Researcher: The target is an acylphosphatase from Armatimonadota: MIRLSAKVQGHVQGVGFRYWAHHTAQRLTGMGGGYVKNLADGSVEVEAEALERAPLQAFLAELHRGPAQAQVTAVEAHWEEEVEGRHLAFRVV

The starting nanobody, numbered sequentially along its chain, is: QVQLVESGGALVQPGGSLRLSCAASGFTSKPLMARWYRQAPGKEREWVAGMFFKEDYTSYEDSVKGRFTISRDDARNTVYLQMNSLKPEDTAVYYCNVFSSRDYWGQGTQVTVSS

Computed backbone of the complex, before any changes:
């Protein structure tokens, strides 16, 4: 599988970001599992897995936009290829 | 042509048990994982249980953990959901999802838990 790890920075907590990310991941075809989590520094940590890069690229593009109430200032993305999957669903942590 | 057919949904009393089946056909390569989702009236579809085929790794939504068991029969290309200690809140349409090069969905099977 391919794994996307992202750290989303900006005004991204307390704005419905995690619920929006969960809904967005469920909407995208070809998405495996992952998680979304608030971090103590005010950022949001996201991990997502798929067999193809295209669904994850679409998800990353959505993370740069965020829900209407969020202000995303940066997304630090990291990609791992040919990994064993470890998430059976996309979950809010 | 990939097909997933769920069966085993029924009306059952609280505390009862059901076993759902998801018969898979038409795959050209071995699937990576199977998942069960459910959707109650007026609610969003939610993940219930899943397994990776390569290892016997399984995981469950917290509300069903200890009551539901996902399993498989490779000879029959079938995935199961054993549901025990059923509660009224388990009432939903249950969907099988199989993930290979893309995800595939069944039509769903209705489970109703009512006295």
């Amino acid at each position: 599988m391919i794994r996307l790890s992202a750290k989303v920075q900006g005004h991204v907590q307390g704005v419905g970001f995690r619920y929006w990310a969960h809904h967005t991941a469920q909407r995208l075809t070809g998405m495996g599992g992952g998680y979304v989590k608030n971090l103590a520094d005010g950022s949001v940590e996201v991990e997502a897995e798929a067999l193809e890069r295209a669904p994850l690229q679409a998800f990353l593009a959505e993370l740069h936009r965020g829900p209407a109430q969020a202000q995303v200032t940066a997304v630090e993305a990291h990609w791992e290829e040919e990994v064993e999957g470890r998430h059976l669903a996309f979950r809010v942590v | 042509q990939v097909q997933l057919v769920e069966s085993g949904g029924a009306l059952v009393q609280p505390g009862g048990s059901l076993r759902l089946s998801c018969a898979a056909s038409g795959f050209t390569s071995k699937p990576l994982m199977a998942r069960w989702y459910r959707q109650a009236p007026g609610k969003e579809r939610e993940w219930v249980a899943g397994m990776f085929f390569k290892e016997d790794y399984t995981s469950y939504e917290d509300s069903v953990k200890g009551r539901f068991t996902i399993s498989r029969d490779d000879a029959r290309n079938t995935v199961y959901l054993q549901m025990n200690s059923l509660k009224p809140e388990d009432t939903a349409v249950y969907y099988c999802n199989v993930f290979s090069s893309r995800d595939y969905w069944g039509q769903g099977t209705q489970v109703t838990v009512s006295s």

Modeller: The structures and effects discussed here are computed predictions, plausible but unverified by measurement.

Researcher: Nanobody Leu32 in CDR1 touches target Met1 and Leu51, while Phe52 in CDR2 lies along the target's Gly85–Leu88 loop. Is binding better after changing leucine 32 to isoleucine and phenylalanine 52 to tyrosine, or not?

Modeller: It's predicted to be much worse, with no reliable pose. The shifted branch or added hydroxyl may fit poorly, but their effects can't be separated.

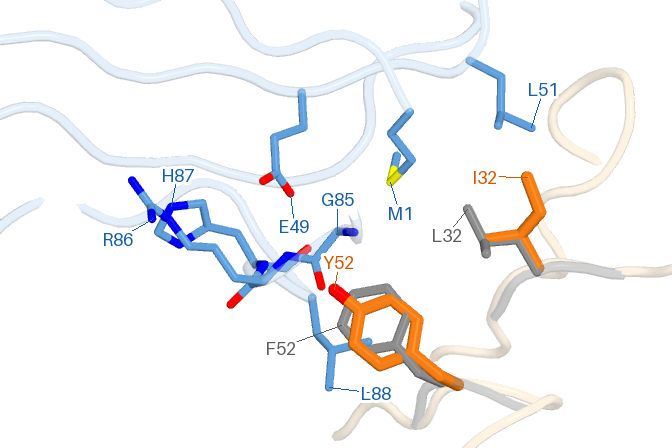
Substitutions to Ile32 and Tyr52 overlaid on the parent pose near target Met1, Leu51 and Gly85–Leu88, with old side chains gray, new ones orange and target residues blue. Each close-up shows one of several predicted models, with close polar atoms joined by dashes; the text goes by what most predictions agree on, which may be fewer bonds.

Researcher: In CDR3, Phe99 contacts target Gly30, Met31, Gly32 and Leu51. Would phenylalanine 99 to leucine be a gain or a loss?

Modeller: A predicted gain, so this becomes the parent sequence. Leu99 keeps only target Gly30, and nanobody Leu32 and Met33 lose their contacts with target Leu51 and Gly32. Contacts alone don't explain the improvement; a smaller side chain may settle more easily against this loop.

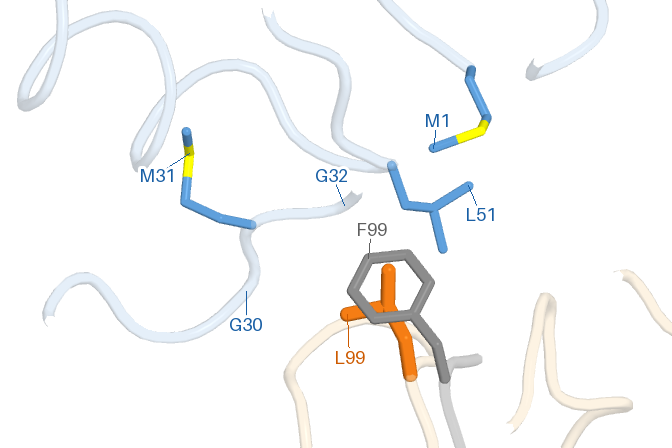
Phenylalanine 99 to leucine beside target Gly30–Gly32 and Leu51.

Researcher: Phe52 lines the target loop, CDR2's Glu55 sits near the like charge of target Glu84, and Leu99 touches target Gly30. Assume phenylalanine 52 to leucine, glutamate 55 to lysine and leucine 99 to phenylalanine. Is binding predicted to drop?

Modeller: Yes, sharply. Lys55 forms a salt bridge with target Glu84 and Phe99 makes broader contact, but Leu52 reaches only target Leu88. Lost loop packing, the returning ring at 99, or both may outweigh the charge pairing.

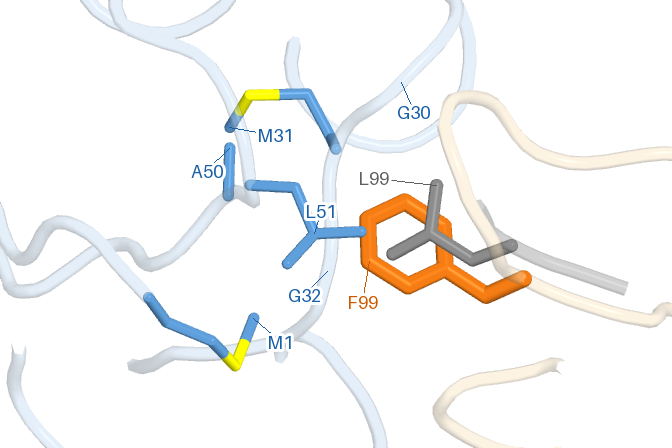
Leucine 99 to phenylalanine beside target Met1, Gly30–Gly32 and Leu51.

Researcher: Leu32 now touches target Met1, CDR2's Gly50 grazes target Leu88, and Leu99 meets target Gly30. What's the verdict on leucine 32 to valine, glycine 50 to arginine and leucine 99 to tyrosine?

Modeller: Unfavourable, with far weaker predicted binding and no dependable pose. A long, charged arginine in place of glycine could crowd the interface, though the other substitutions may contribute.

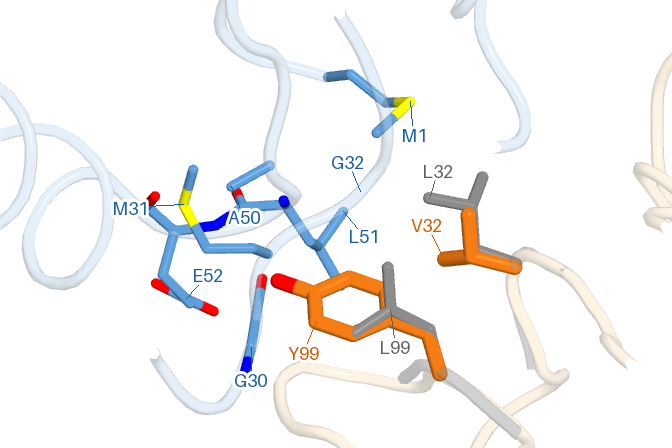
Substitutions to Val32 and Tyr99 overlaid on the parent pose near target Met1, Gly30–Gly32 and Leu51.

Researcher: In CDR1, Met33 contacts target Leu88, and Arg35 hydrogen-bonds to the backbone of target Met31 and Gly32. CDR3's Ser101 skims target Leu51 and Glu52. Explain what methionine 33 to isoleucine, arginine 35 to leucine and serine 101 to histidine do.

Modeller: They severely impair predicted binding, leaving the placement uncertain. Leucine's side chain cannot supply arginine's hydrogen bonds, which is a plausible cause.

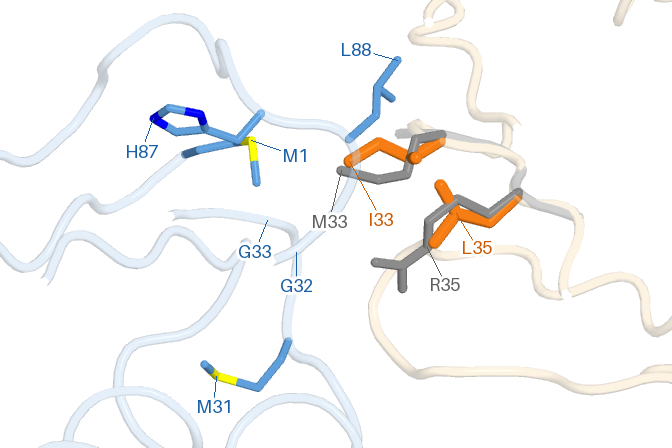
Substitutions to Ile33 and Leu35 overlaid on the parent pose near target Met31, Gly32 and Leu88.

Researcher: Leu99 touches target Gly30, while CDR3's Asp103 hydrogen-bonds to that glycine's backbone and to target Thr29. Is binding better after leucine 99 to phenylalanine and aspartate 103 to serine?

Modeller: No, the prediction is far worse, without a trustworthy pose. Phenylalanine already fared worse than leucine at 99, and serine may be too short and too weak an acceptor to replace aspartate.

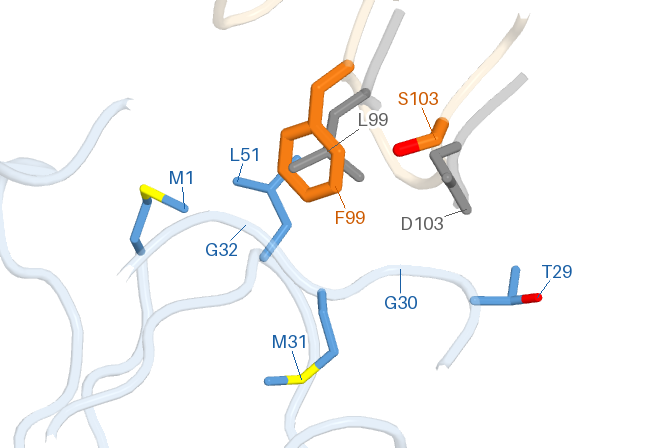
Substitutions to Phe99 and Ser103 near target Thr29–Gly32.

Researcher: Arg35 bonds to target backbone, Phe52 lies along the loop, and CDR2's Lys54 pairs with target Glu84. Would arginine 35 to lysine, phenylalanine 52 to threonine and lysine 54 to arginine be a gain or a loss?

Modeller: A large predicted loss, with no clear docking position. Both lysine and arginine are positive, but lysine lacks the broad hydrogen-bonding head. Threonine also offers much less surface than phenylalanine. Either could matter.

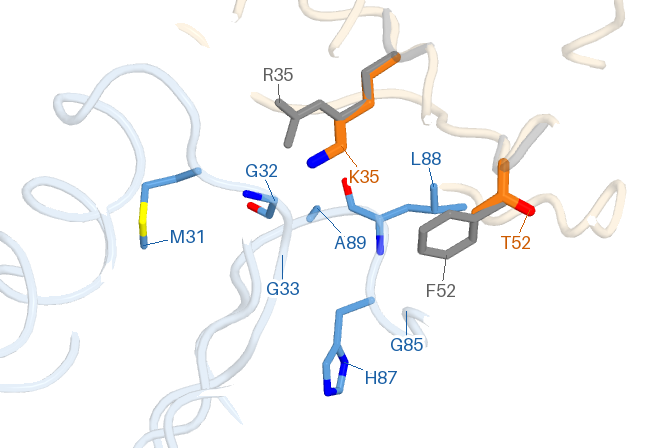
Substitutions to Lys35 and Thr52 overlaid on the parent pose near target Met31, Gly32, Gly85 and Leu88.

Researcher: Phe52 covers target Gly85, Arg86, His87 and Leu88. Assume phenylalanine 52 to leucine alone. Is binding predicted to drop?

Modeller: Yes, steeply. Leu52 retains only target Leu88, and a regained contact between nanobody Leu32 and target Leu51 doesn't compensate. Being hydrophobic is apparently insufficient: this loop seems to need the broad, flat ring.

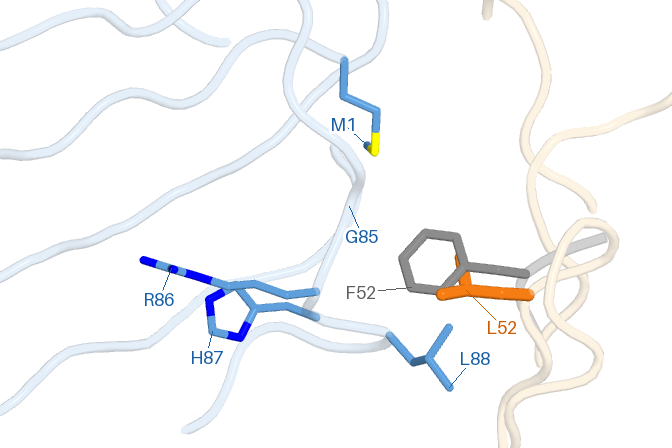
Phenylalanine 52 to leucine beside target Gly85–Leu88.

Researcher: Glu55 is close to target Glu84, and CDR3's Ser100 brushes target Leu51. What's the verdict on glutamate 55 to serine and serine 100 to alanine?

Modeller: Favourable: predicted binding improves, and both enter the parent sequence. Ser55 has no stable target contact, and Ala100 still only brushes target Leu51. Relief of charge repulsion is the likeliest reason, although alanine's share isn't isolated.

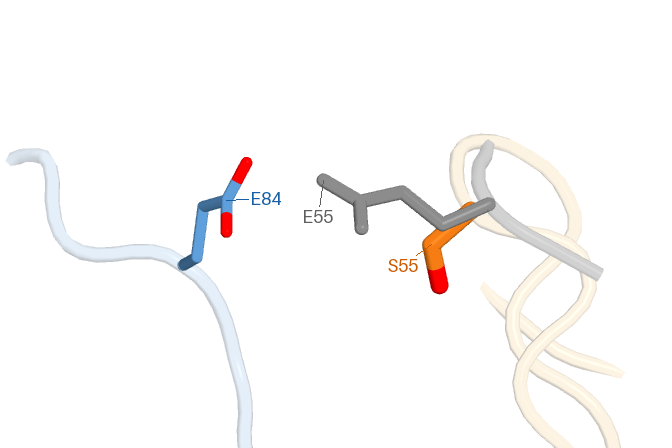
Glutamate 55 to serine near target Glu84.

Researcher: Asp103 rests against target Thr29 and hydrogen-bonds to it and to the backbone of target Gly30. Explain what aspartate 103 to leucine does.

Modeller: It greatly impairs predicted binding. Leu103 touches target Gly30 without either hydrogen bond, and nanobody Leu99 shifts from target Gly30 to Leu51. Leucine resembles aspartate in shape, so the missing carboxylate is probably what counts.

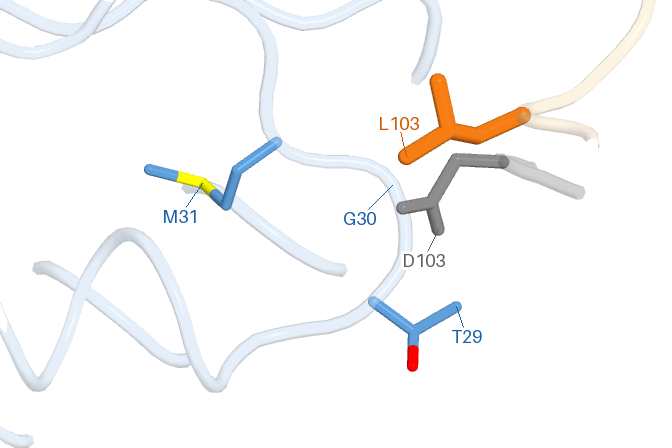
Aspartate 103 to leucine beside target Thr29–Met31.

Researcher: CDR2's Met51 hardly reaches target Leu88, while Phe52 spans the loop. Is binding better after methionine 51 to isoleucine and phenylalanine 52 to isoleucine?

Modeller: No, it's predicted to be worse. Ile51 stays marginal, and Ile52 contacts only target Leu88. That echoes leucine at 52 and again suggests the ring matters.

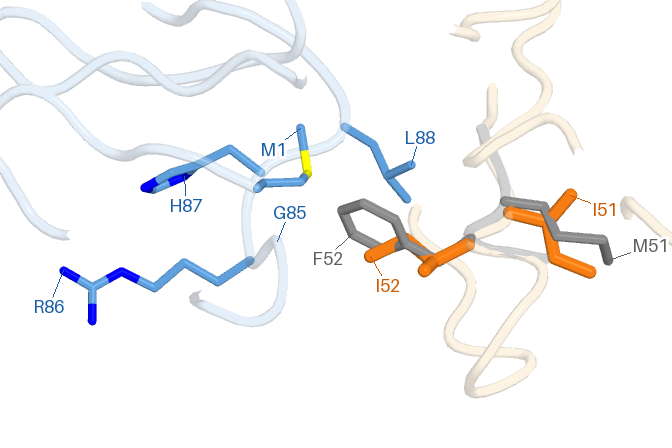
Substitutions to Ile51 and Ile52 near target Gly85–Leu88.

Researcher: Gly50 grazes target Leu88, Leu99 touches target Gly30, and Asp103 bonds to target Thr29 and Gly30. Would glycine 50 to isoleucine, leucine 99 to glutamine and aspartate 103 to tyrosine be a gain or a loss?

Modeller: A heavy predicted loss, with no convincing pose. Removing the carboxylate is a likely contributor, and bulk at 50 or polarity at 99 may add to it.

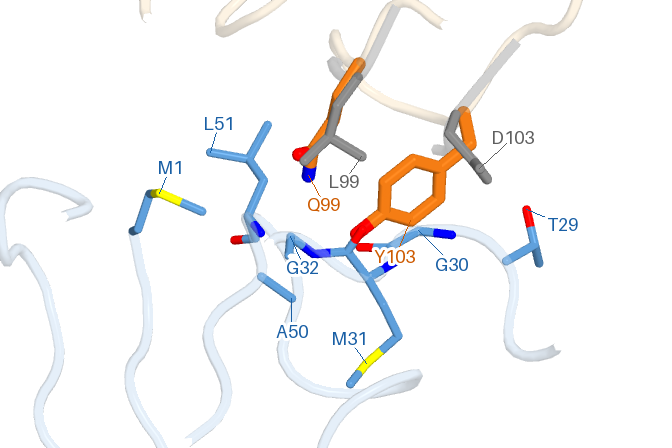
Substitutions to Gln99 and Tyr103 overlaid on the parent pose near target Thr29–Gly32 and Leu51.

Researcher: Leu32 touches target Met1, Met33 touches target Met1 and Leu88, and Lys54 now only just reaches target Glu84. Assume leucine 32 to tyrosine, methionine 33 to isoleucine and lysine 54 to arginine. Is binding predicted to drop?

Modeller: No, it's predicted to rise, and the parent sequence takes all three. Tyr32 contacts target Met1 and Leu51 and hydrogen-bonds to the backbone of target Gly85. Ile33 keeps target Leu88, and Arg54 forms a salt bridge with target Glu84.

Elsewhere, Arg35 gains a bond to the backbone of target Leu88, and Leu99 adds target Leu51. Some contacts go, including Asp103's bond to target Thr29 and framework Trp47's packing against target Leu88. Tyrosine's mix of packing and hydrogen bonding may help, but no single substitution can take the credit.

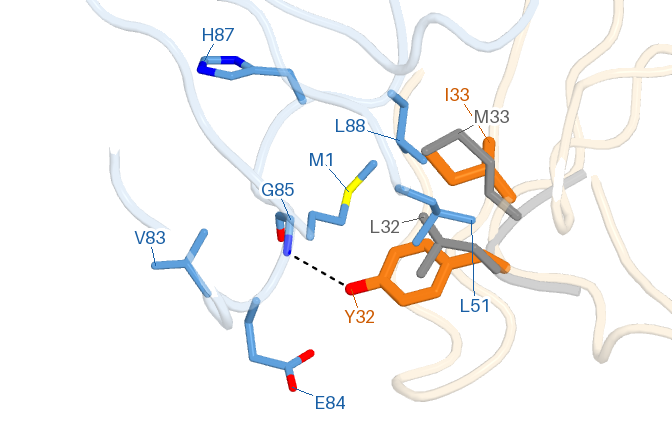
Substitutions to Tyr32 and Ile33 near target Met1, Leu51, Gly85 and Leu88.

Researcher: Arg54 pairs with target Glu84, and Leu99 touches target Gly30 and Leu51. What's the verdict on arginine 54 to leucine and leucine 99 to phenylalanine?

Modeller: Unfavourable, with much weaker predicted binding. Leu54 has no lasting contact, while Phe99 adds target Met31 and Gly32. The lost salt bridge may hurt, and extra contact from a ring at 99 again brings no overall benefit.

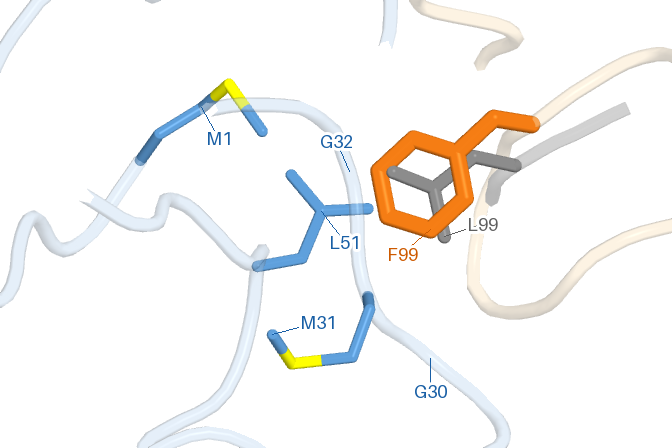
Leucine 99 to phenylalanine beside target Gly30–Gly32 and Leu51.

Researcher: Tyr32 engages target Met1, Leu51 and Gly85, Leu99 meets target Gly30 and Leu51, and CDR3's Arg102 skims target Thr29 and Gly30. Explain what tyrosine 32 to aspartate, leucine 99 to valine and arginine 102 to asparagine do.

Modeller: They strongly impair predicted binding. Asp32 keeps only target Leu51, Val99 only target Gly30, and Asn102 remains peripheral. Arg54 loses its salt bridge too. Despite small packing gains elsewhere, a short acid probably suits the hydrophobic patch poorly, and valine may be too small.

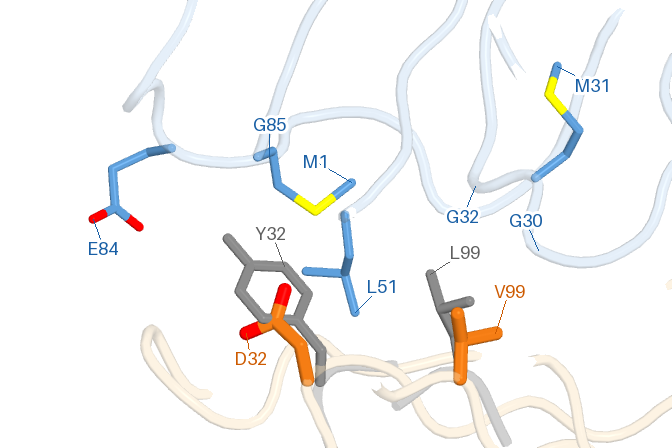
Substitutions to Asp32 and Val99 near target Met1, Gly30, Leu51 and Gly85.

Researcher: Arg54 makes a salt bridge with target Glu84. Is binding better after arginine 54 to lysine?

Modeller: Not better; it's predicted to be about the same, so the parent sequence stands. Lys54 keeps the bridge, suggesting that either positive side chain serves and that arginine wasn't essential to the earlier gain.

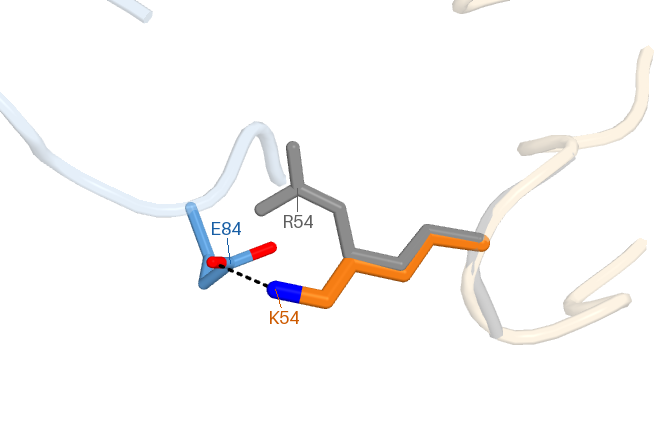
Arginine 54 to lysine beside target Glu84.

Researcher: Arg54 pairs with target Glu84, while CDR2's Asp56 has no regular target contact. Would arginine 54 to lysine with aspartate 56 to glycine be a gain or a loss?

Modeller: Neither one, by the prediction, and neither is kept. The salt bridge persists and Gly56 stays out of contact, so aspartate there seems dispensable.

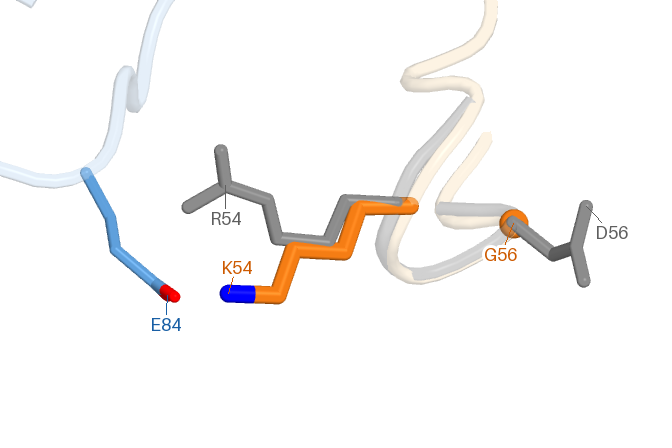
Substitutions to Lys54 and Gly56, with target Glu84.

Researcher: Tyr57 in CDR2 rests against target Leu88. Assume tyrosine 57 to threonine. Is binding predicted to drop?

Modeller: No, it's predicted to stay roughly level, and the parent sequence keeps tyrosine. Thr57 scarcely reaches target Leu88, but nanobody Ile33 and Phe52 may cover that leucine well enough.

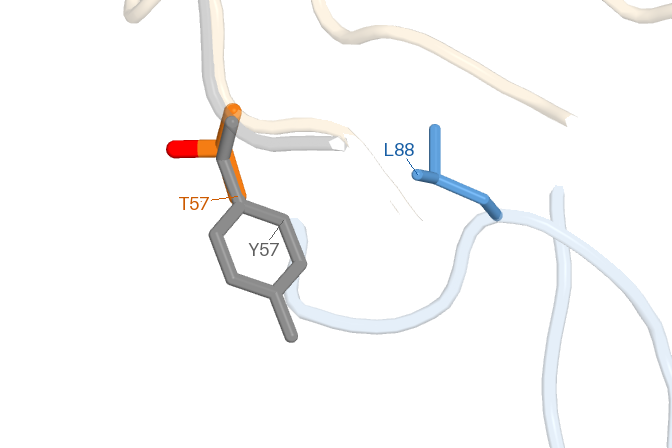
Tyrosine 57 to threonine beside target Leu88.

Researcher: Ile33 touches target Leu88, Phe52 lines the loop, and Asp103 bonds to the backbone of target Gly30. What's the verdict on isoleucine 33 to valine, phenylalanine 52 to serine and aspartate 103 to tyrosine?

Modeller: Unfavourable, with far weaker predicted binding and no settled pose. Losing the ring at 52 and the carboxylate at 103 each proved costly alone, so both probably contribute.

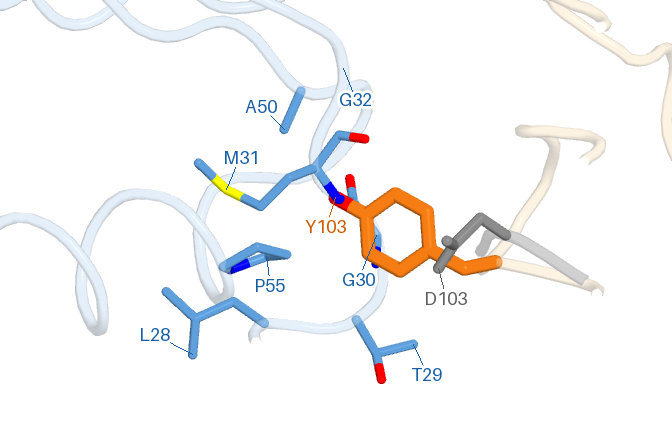
Aspartate 103 to tyrosine overlaid on the parent pose near target Leu28–Gly32.

Researcher: Which design comes out best overall?

Modeller: The one carrying Tyr32, Ile33, Arg54, Ser55, Leu99 and Ala100. It is predicted to bind far better than the start, with a confidently modelled interface: QVQLVESGGALVQPGGSLRLSCAASGFTSKPYIARWYRQAPGKEREWVAGMFFRSDYTSYEDSVKGRFTISRDDARNTVYLQMNSLKPEDTAVYYCNVLASRDYWGQGTQVTVSS

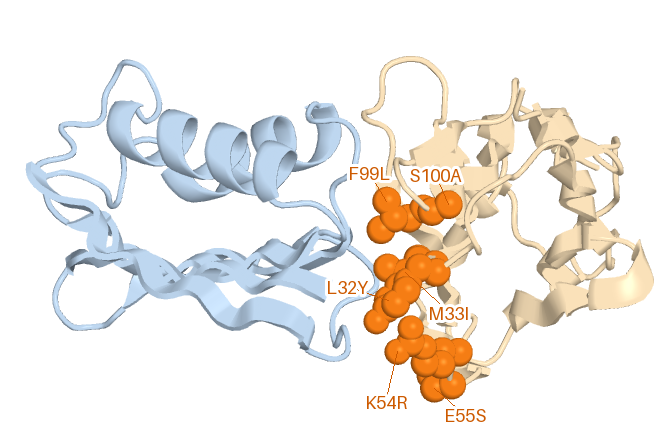
The whole final complex, with the target pale blue, the nanobody pale orange and side chains that differ from the start as orange spheres.

Researcher: What does this target want from a binder?

Modeller: The predictions most clearly favour Phe52 along the target's Gly85–Leu88 loop and Asp103 at the backbone of target Gly30. At 99 they prefer leucine to phenylalanine, even though the ring touches more.

Evidence from combined substitutions supports Tyr32, bridging target Met1, Leu51 and Gly85, and Arg35, bonding to the backbone of target Met31, Gly32 and Leu88. Hydrophobic Ile33 suits target Leu88. Near target Glu84, the predictions favour arginine or lysine at 54 and neutral serine over glutamate at 55. Positions 56 and 57 tolerate the smaller residues tried. Framework Glu44 and Trp47 contact target His23 and Ala89, but their importance is untested.

The predictions argue against replacing the ring at 52 with an aliphatic side chain or removing the carboxylate at 103. More tentatively, they disfavour bulk at 50, an acid at 32 and losing arginine at 35.